The surface covered by the binder consisted mostly of two loop stretches of the target, an HMA domain-containing protein from Polaribacter glomeratus, together with a smaller loop and parts of nearby strands. It mixed small polar side chains with aromatic, aliphatic and basic ones. The binder was a helical minibinder of 94 residues.

Target sequence: MNKKKKKMKTKNNEKKSLRKTISYLFFFIILIFSNCNKDDTQPNCGCDSETKAIINESTQLIGAITYKEQTQSNSYYTNRYWITITDSSCSNCAQHMIVCNEDLITNEILSILNSQTSLNVKFSGELKEVCEKRFDISNISYQLLTLTKIELQ

Starting binder sequence: EEFGEEFFREFSPLGEEPSDEEIDRFFRRNYDRYIRLYGERGVDPEDVRRFLDVVYEHYAFGEPLEEVARKYSEVLKDPRARELFRRFVRRLRQ

This is the structural model for those sequences.
Amino acid sequence: MNKKKKKMKTKNNEKKSLRKTISYLFFFIILIFSNCNKDDTQPNCGCDSETKAIINESTQLIGAITYKEQTQSNSYYTNRYWITITDSSCSNCAQHMIVCNEDLITNEILSILNSQTSLNVKFSGELKEVCEKRFDISNISYQLLTLTKIELQ
Amino acid sequence: EEFGEEFFREFSPLGEEPSDEEIDRFFRRNYDRYIRLYGERGVDPEDVRRFLDVVYEHYAFGEPLEEVARKYSEVLKDPRARELFRRFVRRLRQ
Repeated sequence: MNKKKKKMKTKNNEKKSLRKTISYLFFFIILIFSNCNKDDTQPNCGCDSETKAIINESTQLIGAITYKEQTQSNSYYTNRYWITITDSSCSNCAQHMIVCNEDLITNEILSILNSQTSLNVKFSGELKEVCEKRFDISNISYQLLTLTKIELQ
Repeated sequence: EEFGEEFFREFSPLGEEPSDEEIDRFFRRNYDRYIRLYGERGVDPEDVRRFLDVVYEHYAFGEPLEEVARKYSEVLKDPRARELFRRFVRRLRQ
């Protein structure tokens, strides 16, 4: 009644405890892997999102910088600086770029914009996808822009 | 009877300051429809598109009427598309 029962009881408890421990470890490992998803750390859109295209400094495109004021009914990226490129060979083509890092815009440019509605600038930067799902009209694009350089033309 | 009456009759209920959702819903339903409708009536489809793009840029992105009028008044080649544009500008100034 004594040694055989005690040994059998001890072996059953050890085996049952070991299976429970392995099950918890396996479940815990699965949870750890689920939490290590790099794609979940970066938003799909916005100024903190993945760069979709690069405007190289060596290209230094020319665009018109303007300030878009909010209206009563329009809240789409208003109270922001926009840079727009048009193409004289395409009468309704435009690329609108909404500036993310407005602190890169120089005081010289800001001073001129106090007296002018638009100003041609040379710029470079990284293009990102806007978050608002607006209607997509042909030959017109809307993107966010993280400037890397901006200067008077 | 009057050319373009479908657009103006159907757009009019949005009022003077439609919301972003209202303007987007209208254009999702009607953009390609108007291009086809007026194209089938012999208007240059590219000029119909240009007109619709102008309306959208004004209402959706707040492009000032004066800048839109200056930019597009000379690029529309079809005389009926120019008439749509003139009627649109006239309605905004009322």

Nothing was measured in the laboratory; all structures and outcomes were computed predictions. Each variant carried two binder mutations and was compared with the reference, the best design up to that point.

The first variant combined E57->M in helix 3 with G62->N in the following loop. E57 had grazed target H96, I137 and I140, and G62 target N74. The reference was predicted to remain the better binder. The variant could not be placed reliably, and such marginal contacts did not explain the loss.

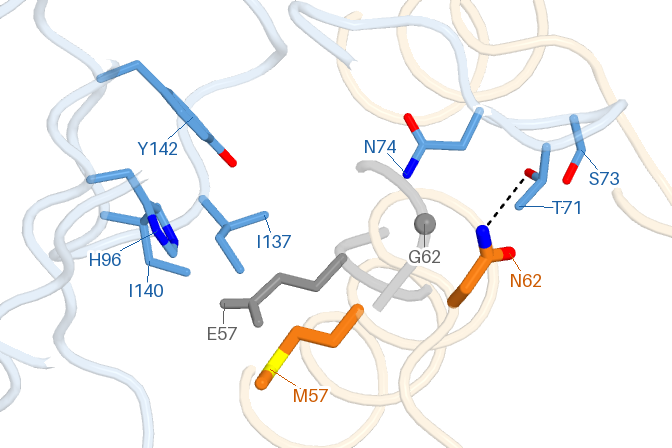
E57->M and G62->N near target N74, H96, I137 and I140, with old side chains gray, new ones orange and target residues blue. Throughout, dashed lines are the polar contacts of just the one model drawn; the text goes by what most predictions agree on, which may be fewer bonds.

F61->L in helix 3 was paired with K71->S in helix 4. F61 had rested against target W82 and Y142, while K71 had no stable partner. With the reference as the baseline, the pair lowered predicted affinity. No dependable complex emerged; leucine may have filled this aromatic site less well than a flat ring.

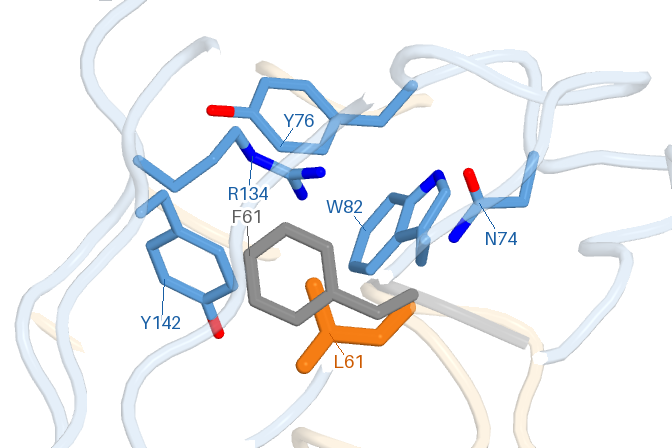
F61->L beside target W82 and Y142.

D53->L and E63->Q each removed a negative charge. D53, in helix 3, had hydrogen-bonded to target N92 and touched I137, and the loop residue E63 had formed a salt bridge with target K68. The binder was expected to bind less tightly. Its position became uncertain, possibly because leucine could not keep the hydrogen bond, nor glutamine the charge pairing.

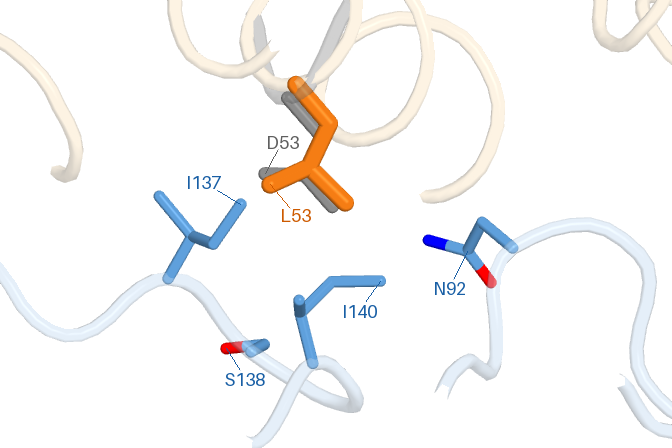
D53->L near target N92 and I137, with the variant laid onto the earlier design's pose.

E17->Y and S19->N altered the loop before helix 2, where E17 had leaned on target S73 and S19 had just reached it. Binding would presumably be weaker than that of the reference. No convincing placement was found, leaving unclear whether either larger side chain was responsible.

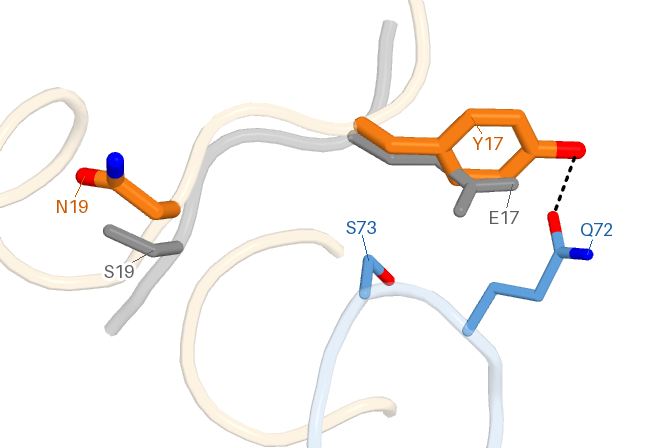
E17->Y and S19->N beside target Q72 and S73.

Next came D20->Y in helix 2 and E46->Y in helix 3. D20 had made a hydrogen bond to target S75 and a salt bridge to R134, whereas E46 had no lasting contact. The reference was predicted to outperform this variant by a wide margin. The binding mode was unresolved, and a bulky ring at position 20 may have crowded the target loops.

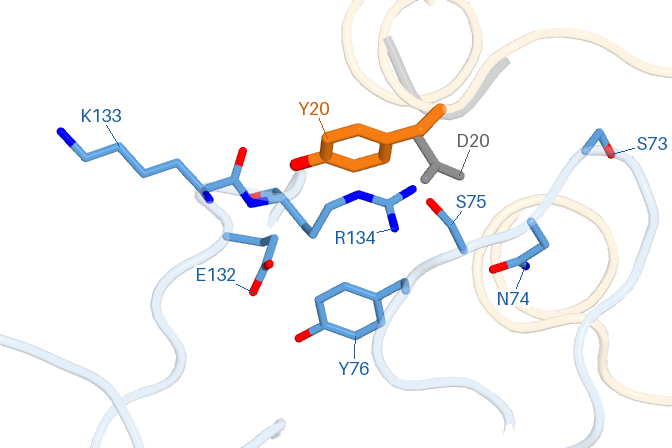
D20->Y near target S75 and R134, with the variant laid onto the earlier design's pose.

E17->R and R29->E reversed two charges. E17 had lain against target S73, while R29, in helix 2, had no regular partner. Modelled affinity fell below the baseline. No reliable complex was obtained, and the old contacts offered no clear cause.

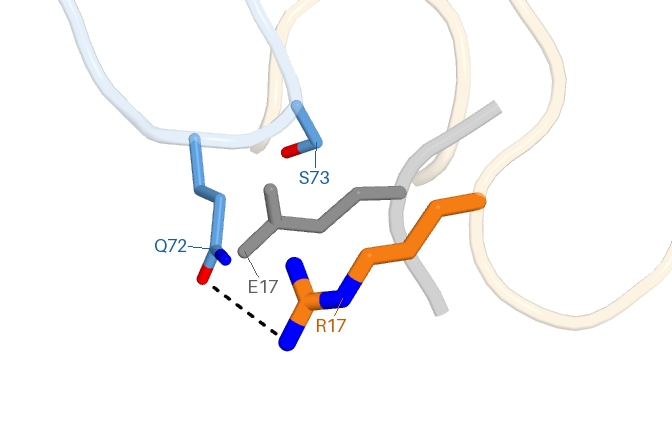
E17->R beside target Q72 and S73.

D20->P was combined with D47->V. D20 had engaged target S75 and R134, and D47, in helix 3, had made no consistent contact. The binder was expected to bind more tightly, and this variant became the reference. The pose shifted, with P20 nestling against target N74, S75 and Y76, while V47 still had no partner. Binder D24 traded its salt bridge with target R134 for hydrogen bonds to Y76 and the F135 backbone, and binder Y31 left target I137. A compact nonpolar residue at position 20 plausibly favored this new seating, although the two mutations were not separated.

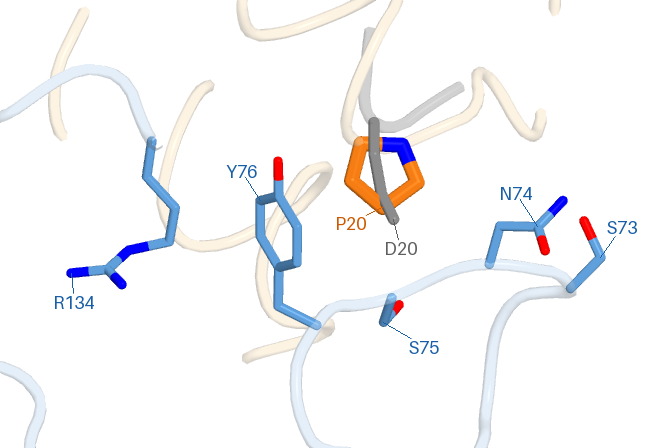
D20->P beside target N74, S75, Y76 and R134.

F61->Y and V75->N added polar groups. In the shifted pose, F61 had sat among target Y76, Y77, R134 and Y142, and V75, in helix 4, against target N92. The variant would presumably bind far more weakly. Y61 exchanged target Y77 for W82, N75 hydrogen-bonded to target N92, and binder Y56 reached target R134. The added polar groups may have cost more in lost hydration than they recovered.

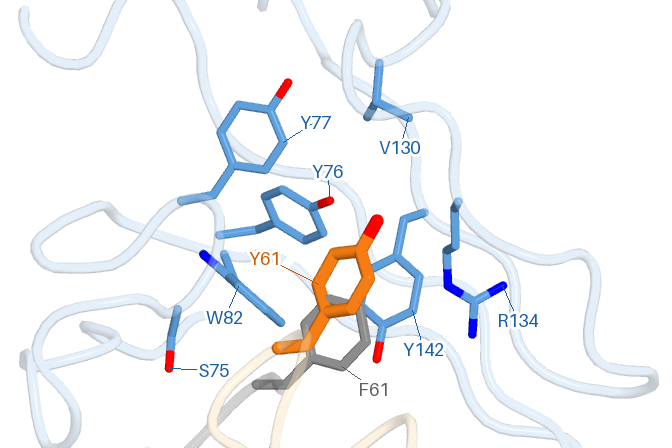
F61->Y among target Y76, Y77, W82, R134 and Y142.

P20->L and D24->E both lay in helix 2. P20 had covered target N74, S75 and Y76, and D24 had touched target R134 and hydrogen-bonded to Y76 and the F135 backbone. The reference was predicted to be much the better binder. The variant found no settled position. Glutamate kept the charge, but its extra carbon may have carried the carboxylate past its partners.

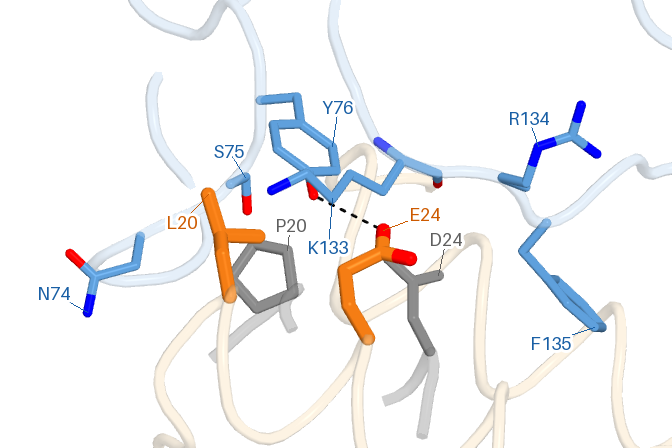
P20->L and D24->E near target N74, S75, Y76 and F135.

A69->E and V75->Y changed helix 4, where A69 had no persistent contact and V75 had touched target N92. Predicted affinity dropped steeply from the baseline. E69 remained unengaged, while Y75 hydrogen-bonded to target S91 and N92. However, binder E57 lost touch with target I140, and binder K71 with target S91. New hydrogen bonds at position 75 had again accompanied a loss, perhaps because a larger polar residue disturbed the surrounding fit.

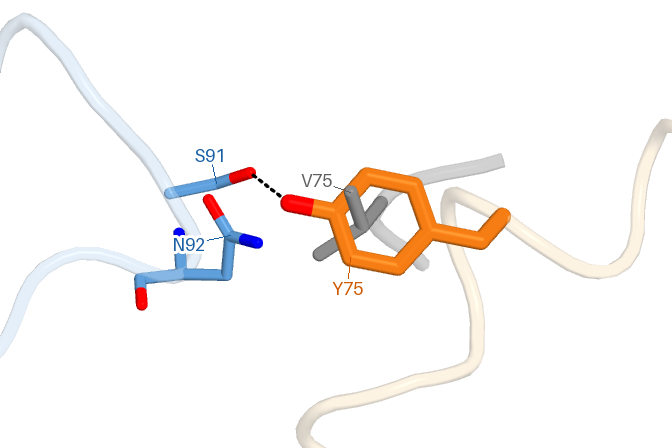
V75->Y beside target S91 and N92, with the old binder laid onto the new pose.

Y56->D was made together with K71->T. Y56, in helix 3, had lain across target F135 and I137 and hydrogen-bonded to the F135 backbone, while K71 had touched target S91 and N92. The binder was expected to bind much less tightly. No trustworthy pose remained, probably because a short, charged aspartate could neither cover the nonpolar patch nor reach the backbone.

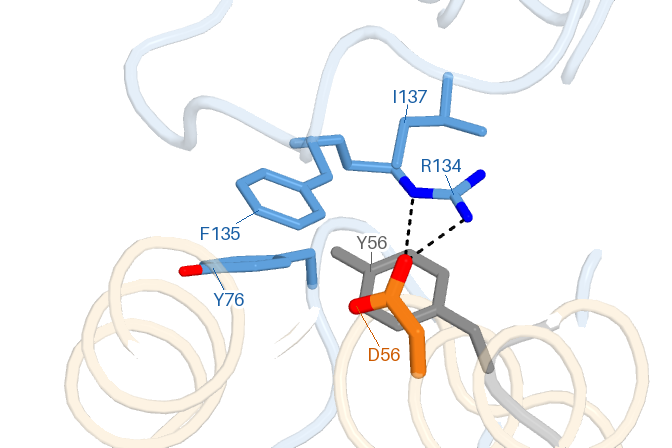
Y56->D near target F135 and I137.

E17->P was paired with Y59->F in helix 3. E17 had hydrogen-bonded to the backbone of target S73, and Y59 had brushed target Q72 and S75. Far weaker binding was predicted. The arrangement of the chains was uncertain; proline may have constrained the binder loop, though the missing hydroxyl at position 59 could also have mattered.

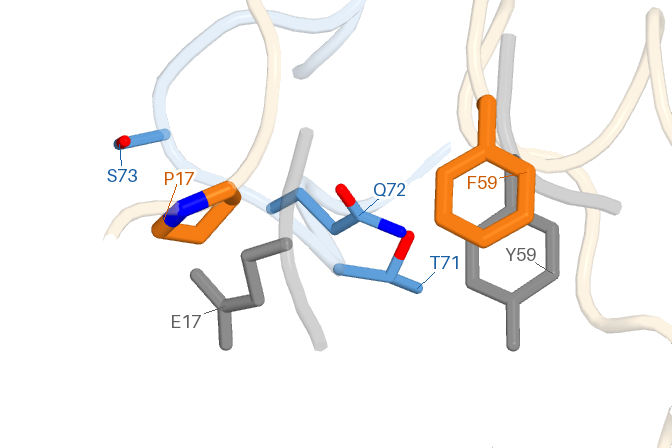
E17->P and Y59->F near target T71, Q72 and S73.

D24->L and E63->K replaced the aspartate that bonded to target Y76 and F135 and the glutamate that paired with target K68. The reference was predicted to stay far ahead. The variant could not be docked with confidence. Leucine could not form the hydrogen bonds of D24, and K63 may have been repelled by the target lysine.

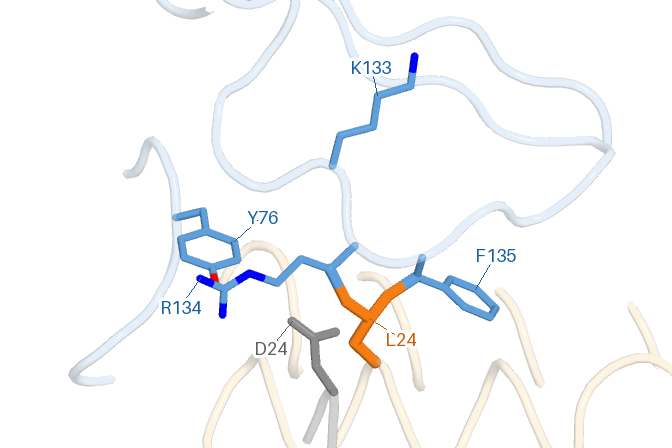
D24->L near target Y76, R134 and F135.

E17->M was combined with R28->V in helix 2. E17 had bonded to the target S73 backbone, while R28 had lain along target F135 and bonded to the K133 backbone. Against the baseline, computed affinity fell sharply. No firm pose resulted; valine, being short and less suited to helices, may have left F135 poorly covered.

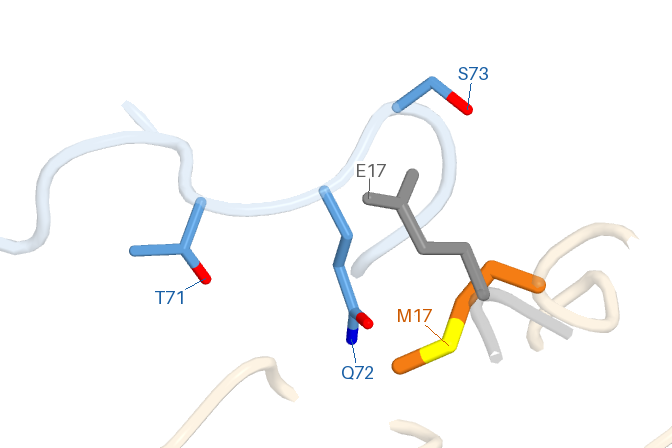
E17->M near target T71, Q72 and S73.

P20->L returned, now with F27->M in helix 2. P20 had rested on target N74, S75 and Y76, and F27 on target F135. The binder was expected to bind more tightly, and both mutations were carried into a new reference. L20 and M27 kept the same partners, and the backbone of binder Y59 gained a hydrogen bond to target Q72. Binder E57 released target I137 and I140, and binder K71 released target S91. Leucine and the flexible methionine may have allowed a snugger fit. The result also pointed to D24->E as the cause of the earlier loss with L20, unless M27 was needed to accommodate leucine.

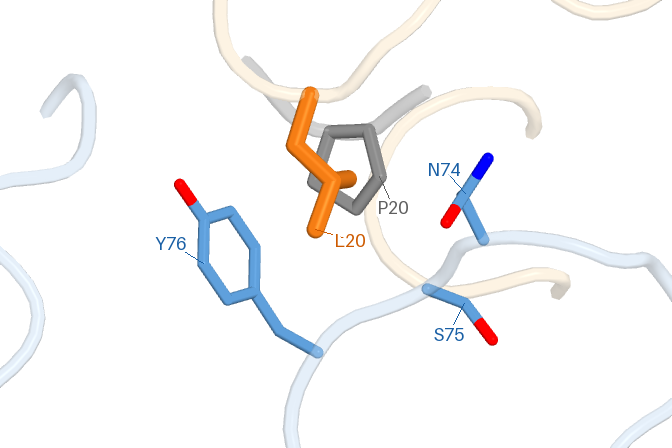
P20->L against target N74, S75 and Y76.

E17->T and E63->Y replaced the glutamates that had hydrogen-bonded to target S73 and formed the salt bridge with target K68. The variant would presumably bind on par with the reference, which was retained. T17 made no stable contact, whereas Y63 lay against target K68 and hydrogen-bonded to it. Neither glutamate therefore appeared indispensable, although a gain at one site could have masked a loss at the other.

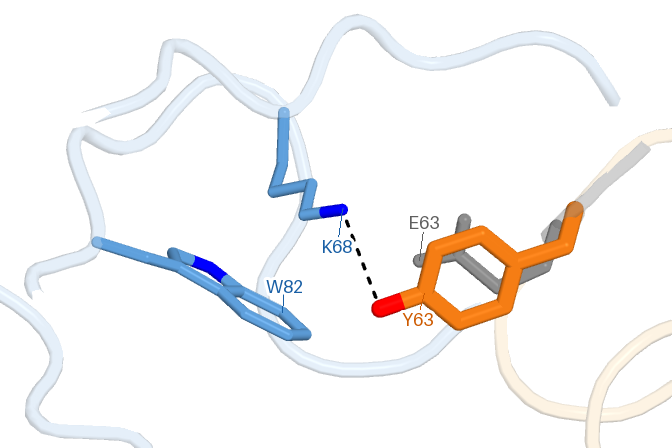
E63->Y beside target K68 and W82.

L20->F was paired with D24->T. L20 had covered target N74, S75 and Y76, and D24 had kept its bonds to target Y76 and F135. The reference was predicted to be the better binder by far. No credible placement was obtained. The phenyl ring may have been too bulky, and threonine probably could not replace both carboxylate oxygens.

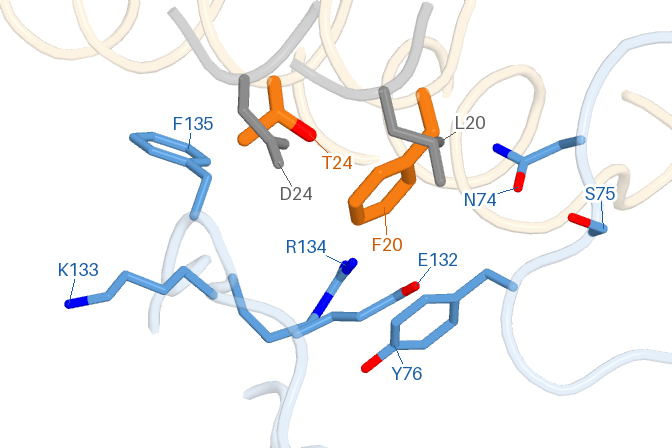
L20->F and D24->T near target S75, Y76, R134 and F135.

R28->K accompanied F61->I. R28 had touched target F135, and F61 target Y76, Y77, R134 and Y142. Predicted affinity fell below the baseline. K28 stayed on target F135, while I61 kept target Y76 and Y142 and gained W82 but lost Y77 and R134. The branched side chain seemed to fit this site less well than phenylalanine, although K28 may have contributed.

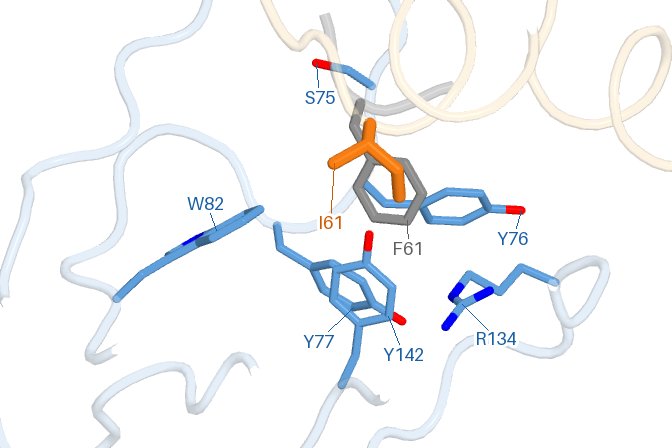
F61->I among target Y76, Y77, W82, R134 and Y142.

The best design overall carried D20->L (by way of proline), F27->M and D47->V. It had a confidently modelled interface and was predicted to bind far better than the starting design.

Final binder sequence: EEFGEEFFREFSPLGEEPSLEEIDRFMRRNYDRYIRLYGERGVDPEVVRRFLDVVYEHYAFGEPLEEVARKYSEVLKDPRARELFRRFVRRLRQ

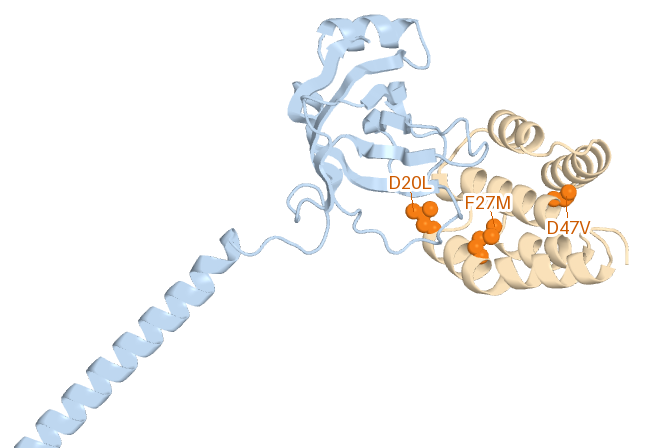
The final complex, with the target pale blue, the binder pale orange and side chains that differ from the start as orange spheres.

Because mutations came in pairs, the preferences at single positions remained inferences. The predictions favored a binder that gripped the target loops around Y76 and F135. This called for a nonaromatic, nonpolar residue at binder position 20, leucine or proline, against target N74 to Y76, and for aspartate at position 24, bonding to target Y76 and the F135 backbone. Target F135 was covered by binder M27, R28, Y31 and Y56, the last also supplying a backbone hydrogen bond and joining binder D53 on target I137. Phenylalanine was favored at position 61, among target Y76, Y77, R134 and Y142, and valine at position 75, beside target S91 and N92. The backbone of binder Y59, A60 and G62 added hydrogen bonds to target Q72, Y76 and T71, respectively. Glutamate or tyrosine at position 63 could engage target K68, while the contact at position 17 seemed less essential.

The predictions argued against aromatic residues at binder position 20, any tested replacement of D24 or F61, short side chains at 28 or 56, lysine at 63 and larger polar residues at 75. On this surface they appeared to reward close fit and well-placed bonds involving the backbone more than additional polar side chains.